Interviewer: This site on a SLOG family protein mixes leucines and aromatic rings with glutamates and amides, mostly on helices. How does a binder cover the greasy parts while giving the polar groups partners in place of water?

The target sequence is: MIDKTICFTGHRPNKLGGYDENNPIAKYVKEQLNAEILNAILYGGYTRFIAGGALGVDTWAAEEVLYFRDEVGLDITLELFAPFEGQEVKWFEESKKRYFSIMERCNKVVNVCEPGYAAWKMIVRDKAMVDESGLVMAVWNGDLGRSGTGHTVEYAKKMKRDMIIIDPRFYNATITLG

The starting minibinder, 75 residues long, is: MSRRLRRDLRLAQRVLRRNFRIDVAEARRVIIKRFGKTLSKKRLRKLKRHARRVLQRQLDRDLKRAEAYFRRLSQ

Designer: Its two helices share the job, with helix 2 supplying most of the interface. All structures and outcomes here are computed predictions, not measurements. Each mutant is built on and compared with the best design so far, the template.

Interviewer: Is the E26Q mutant predicted to improve on the starting design?

Designer: No, it is roughly equal, so the template stays. Position 26, on binder helix 1, only grazes target Y43 as either glutamate or glutamine. Removing the charge seems to matter little.

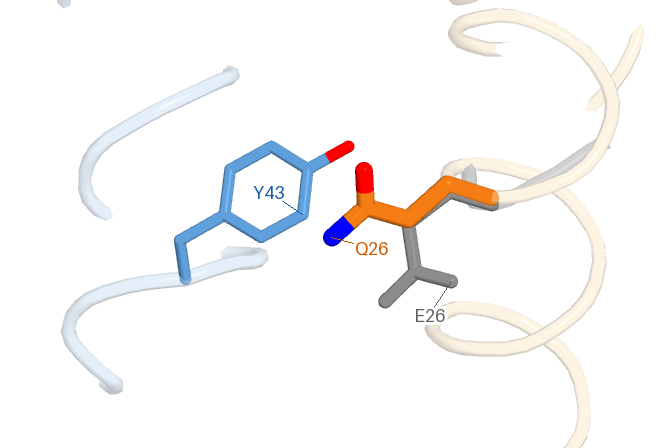
Binder edit E26Q beside target Y43, with the old side chain gray, the new one orange and the target residue blue. Throughout, dashed lines are the polar contacts of just the one model drawn; the text counts only contacts that most of the models share.

Interviewer: Any binding benefit from V30L with R53Q?

Designer: None. The pair is a predicted liability and is dropped. In the template, V30 rests against target L42 and Y43, while R53 on helix 2 skims target Y67. The mutant has no reliable pose. Leucine may crowd a spot that suits valine, but either edit could be responsible.

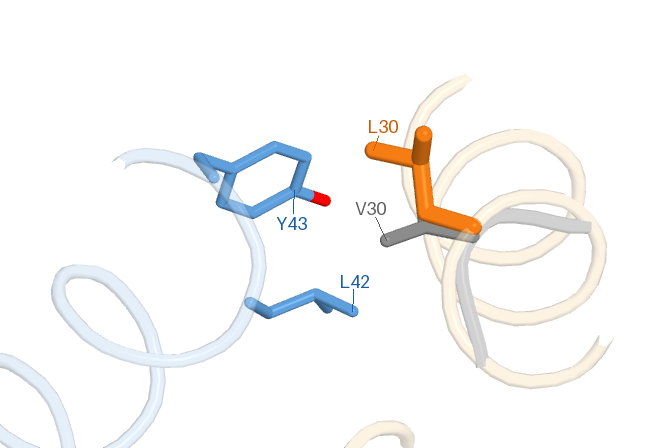
Binder edit V30L with target L42 and Y43.

Interviewer: I need a binder at least as good as the template. Does A66R clear that bar?

Designer: Yes, it is predicted to surpass it by far, and becomes the template. On helix 2, A66 brushes target L177, whereas the arginine has no lasting target contact. Binder R61 gains a hydrogen bond to the backbone of target Y171 and packing against target A173. The effect may be indirect, and the contacts at 66 don't explain it.

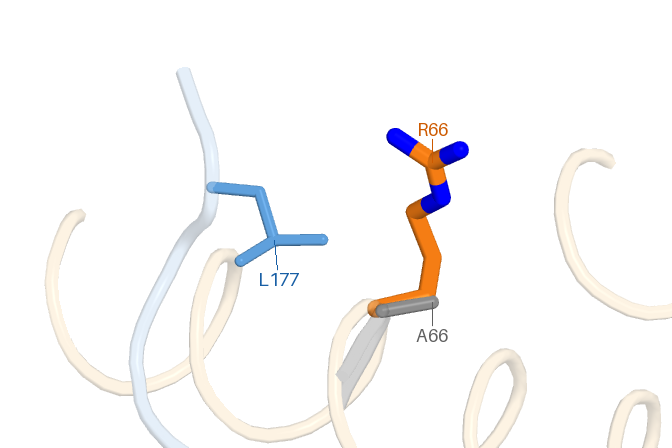
Binder edit A66R with target L177.

Interviewer: Is R57H with R61W a predicted improvement?

Designer: No, a large step backward, so the template stands. On helix 2, R57 lies against target E31 and hydrogen bonds to target N34. Binder R61 touches the target's Y28 and A173 and bonds to its backbone at F170 and Y171. With both replaced, the binder can't be placed confidently. Losing two long, flexible hydrogen bond donors at once may be too much here.

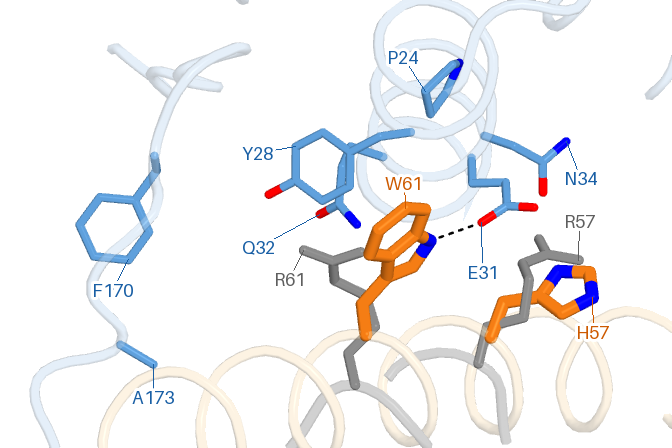
Binder edits R57H and R61W among target residues including Y28, E31, N34 and F170.

Interviewer: Any binding benefit from L55Y with R61W?

Designer: Yes, a predicted benefit, and both are carried forward. On helix 2, L55 has no steady partner, but the tyrosine hydrogen bonds to target N39. Binder W61 stays against target Y28 and trades the arginine's backbone bonds for a bond to target E31. Elsewhere, binder E26 and A27 engage target Y43 and binder Q58 bonds to target Q32, while R57's bond to target N34 and packing on target A173 are lost. Tryptophan is evidently acceptable in this setting, though neither edit can claim the gain alone.

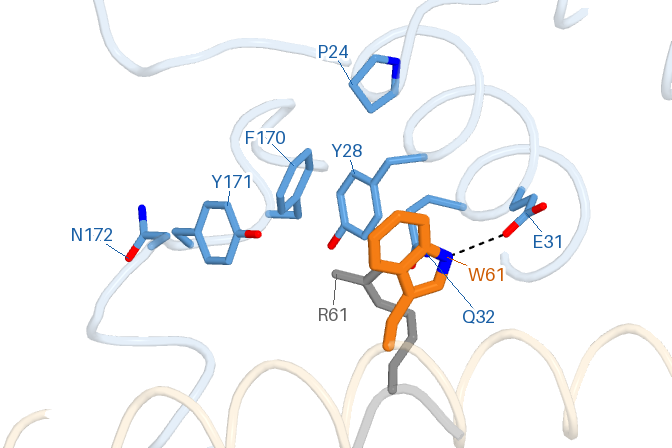
Binder edit R61W among target residues including Y28, E31 and Y171.

Interviewer: Does E26R at least match the template?

Designer: Yes, it surpasses it in the prediction and is kept. Both side chains lie against target Y43, so the contacts show no clear cause. Since neutral glutamine makes little difference on the earlier template, arginine's positive charge or longer reach may be what helps.

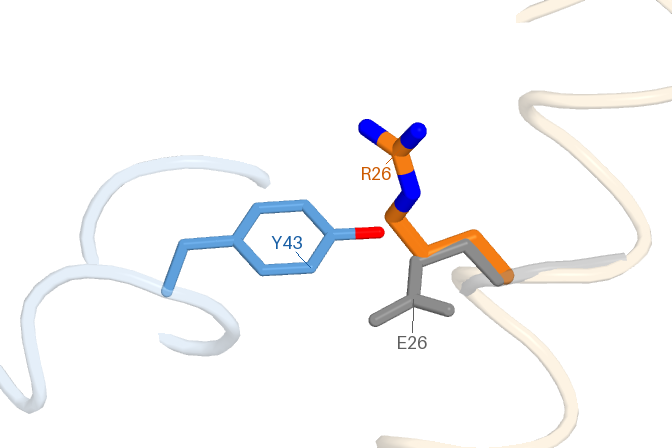
Binder edit E26R with target Y43.

Interviewer: Is K46I with R57Y expected to be an improvement?

Designer: No, about level, and neither is kept. Binder K46, on helix 2, forms a salt bridge and a backbone hydrogen bond with target E71. Isoleucine's side chain can make neither and only skims the surface. Tyrosine at 57 leans on target E31 as arginine does. Binder H50 switches its bonds from target N34 and Y67 to target E64, and new packing on target F68 and L38 may offset the losses.

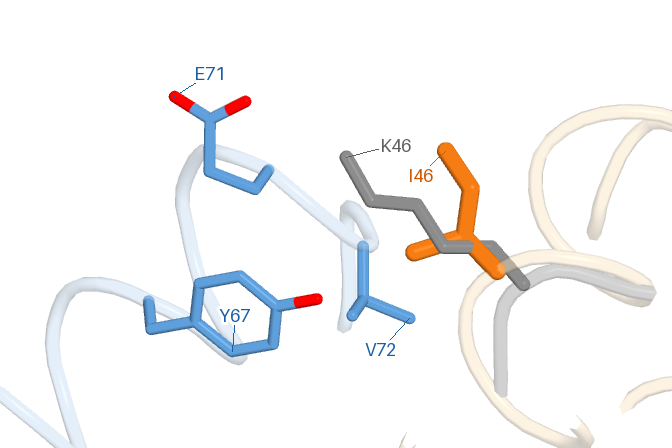
Binder edit K46I with target Y67, E71 and V72.

Interviewer: Does binding gain anything from Q58S with R65V?

Designer: Nothing. They are a severe predicted liability and are discarded. Binder Q58 bonds to target Q32 and the backbone of target E31, and touches target A35. Farther along helix 2, R65 bonds to the backbone of target Y171. Serine holds no steady contact, valine just grazes target T174, and binder W61 loses its bond to target E31. Both replacements are probably too short, though their costs can't be separated.

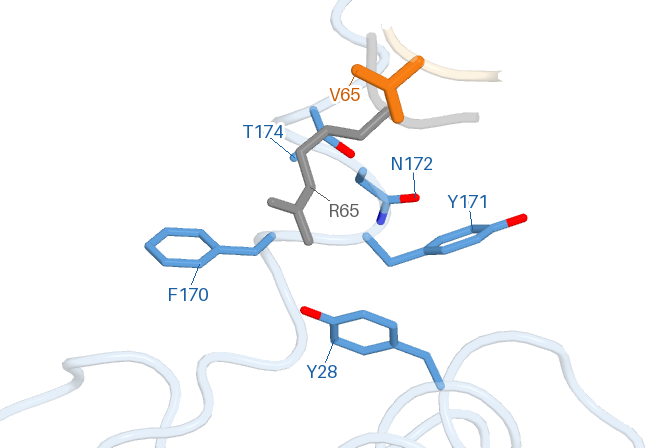
Binder edit R65V among target residues including F170, Y171 and T174.

Interviewer: Does R34Y meet the standard the template sets?

Designer: No, it is predicted to fall short, so arginine stays. From helix 1, R34 hydrogen bonds to the backbone of target I41 and L42, near a helix end where carbonyls typically welcome a positive donor. Tyrosine finds no stable contact, and new packing of binder F35 on target L42 apparently doesn't compensate.

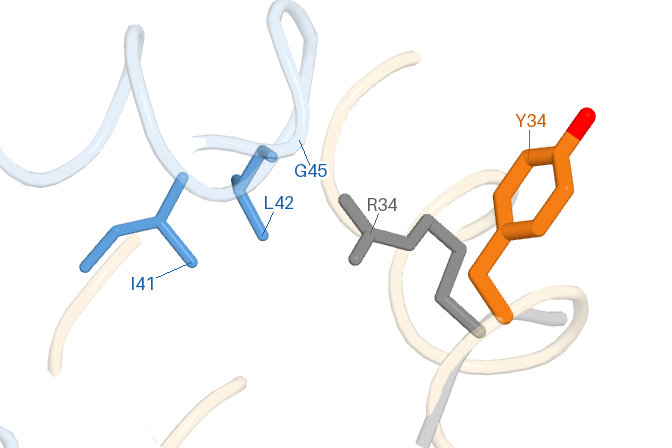
Binder edit R34Y with target I41, L42 and G45.

Interviewer: Is L47F with R57H predicted to do better than the template?

Designer: Yes, an improvement, and both join it. On helix 2, L47 touches only target V72, while phenylalanine reaches the target's L42, F68, V72 and L74. Histidine at 57 keeps the contact with target E31. Nearby, binder A51 gains packing on target L38, and binder K46 loses its backbone bond to target E71. Filling the hydrophobic patch is a plausible cause, but the phenylalanine's effect isn't isolated.

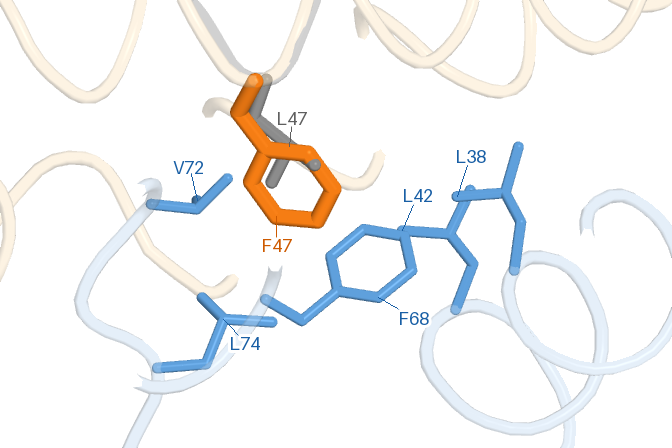
Binder edit L47F with target L38, L42, F68, V72 and L74.

Interviewer: Any binding benefit from K42R?

Designer: None. It is a major liability in the prediction, and lysine stays. Binder K42, on helix 2, has no persistent target contact, and arginine preserves its charge, yet the mutant has no dependable pose. The contacts don't explain this.

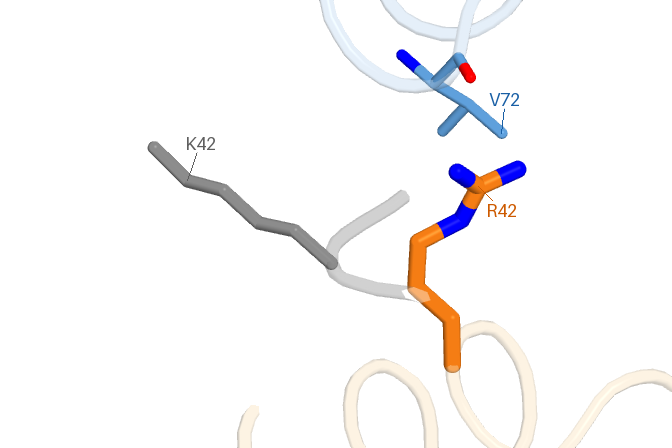
Binder edit K42R near target V72, with the mutant laid onto the template's pose.

Interviewer: I want nothing weaker than the template. Does V54T with R66A qualify?

Designer: Yes, it is predicted to match the template, though it doesn't replace it. Threonine is shaped much like valine and sits against the same target residues, N34, A35 and L38. Alanine at 66 only brushes target I175. Undoing A66R shows no net cost, so either that arginine matters less in this template or the threonine offsets its loss.

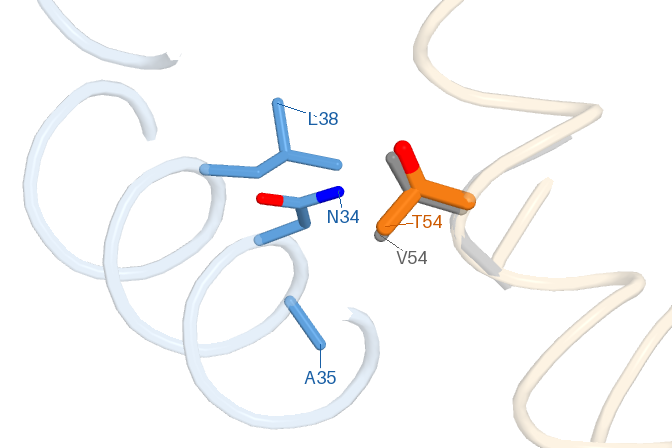
Binder edit V54T with target N34, A35 and L38.

Interviewer: Is Q58N a predicted improvement?

Designer: No, a big step backward, and glutamine stays. Asparagine has the same amide on a chain one carbon shorter, and the mutant can't be placed reliably. This edit comes alone, so it suggests that binder position 58 needs glutamine's reach to bond with target Q32 and the backbone of target E31.

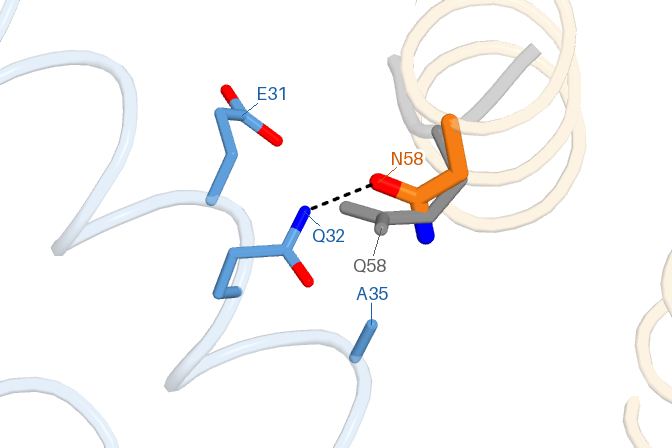
Binder edit Q58N with target E31, Q32 and A35.

Interviewer: Is there a binding benefit in R34G with Y69W?

Designer: No, a heavy predicted penalty, and both are dropped. No trustworthy pose emerges. Glycine removes the side chain that bonds to the backbone of target I41 and L42, and may loosen helix 1. Binder Y69, on helix 2, has no steady target contact, but its replacement could contribute too.

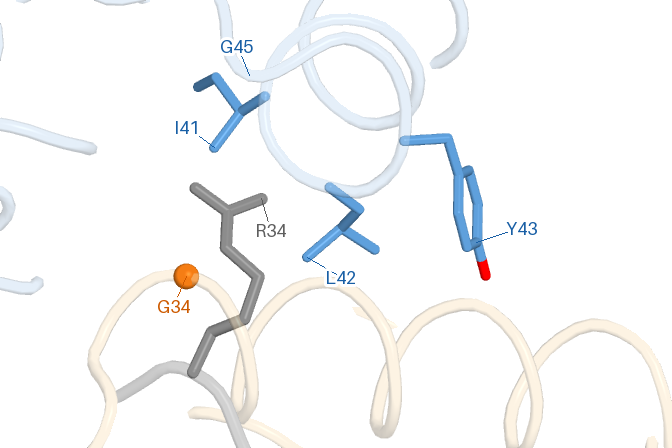
Binder edit R34G near target I41, L42, Y43 and G45, with the mutant laid onto the template's pose.

Interviewer: Does I31V with K64I hold up against the template?

Designer: No, it is predicted to fall far short and is set aside. In the template, I31 on helix 1 only grazes target L42, and K64 on helix 2 only grazes target A173. Such light contacts don't account for the mutant's uncertain placement. Both new side chains branch at the beta carbon, which may strain the helices.

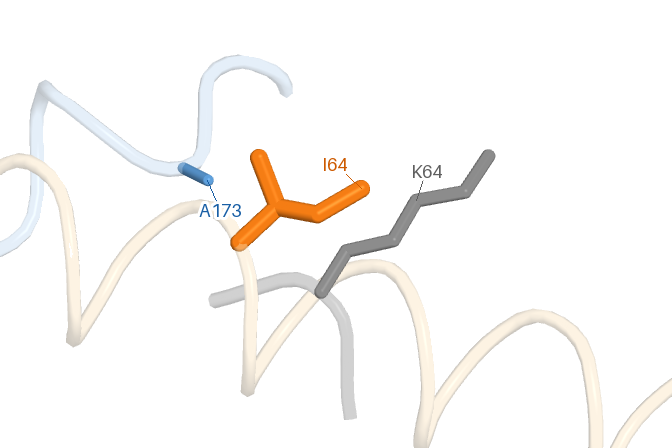
Binder edit K64I near target A173, with the mutant laid onto the template's pose.

Interviewer: Is H57Y with Q58V predicted to improve matters?

Designer: No, it is far worse, with no convincing pose, so the template stands. Binder H57 rests on target E31, as tyrosine does in an earlier mutant that comes out level. Suspicion therefore falls on valine, which can't reproduce the hydrogen bonds from binder Q58 to target E31 and Q32.

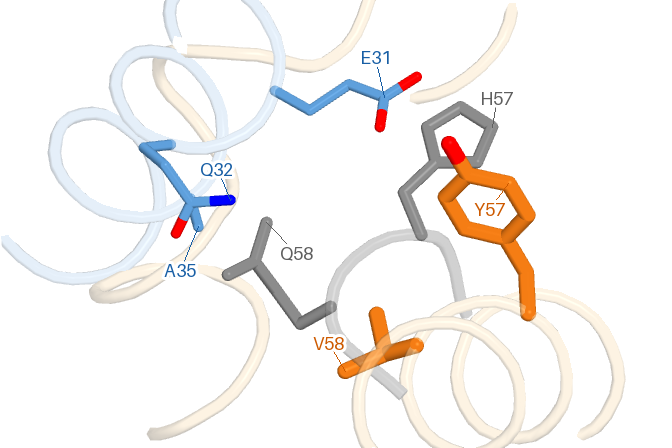
Binder edits H57Y and Q58V near target E31, Q32 and A35, with the mutant laid onto the template's pose.

Interviewer: Which design is best overall?

Designer: The one carrying E26R, L47F, L55Y, R57H, R61W and A66R. It is predicted to be far better than the start, with a confidently modelled interface.

Its sequence is: MSRRLRRDLRLAQRVLRRNFRIDVARARRVIIKRFGKTLSKKRLRKFKRHARRVYQHQLDWDLKRREAYFRRLSQ

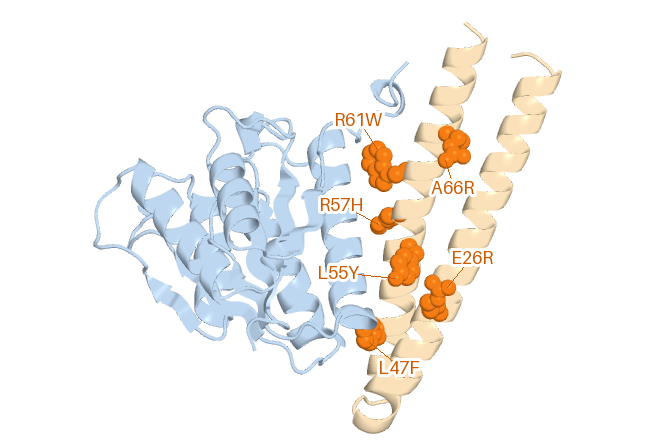
The final complex, with the target pale blue, the binder pale orange and side chains that differ from the start as orange spheres.

Interviewer: So what does this target want from a binder?

Designer: The predictions favor hydrophobic cover with well-placed hydrogen bonds around it. For the cover, they favor phenylalanine at 47 against target L42, F68, V72 and L74, with compact side chains at 30 and 54. Binder Y55 and W61, favored as a pair, both pack and bond, reaching target N39 and E31 respectively.

The clearest polar preferences are glutamine at 58, for target E31 and Q32, and arginine at 34, for the target backbone at I41 and L42. Arginine is also favored at 26 and, less consistently, at 66. The predictions argue against shortening the side chain at 58, replacing arginine at 34, or assuming that a residue without target contacts, such as binder K42, is free to change.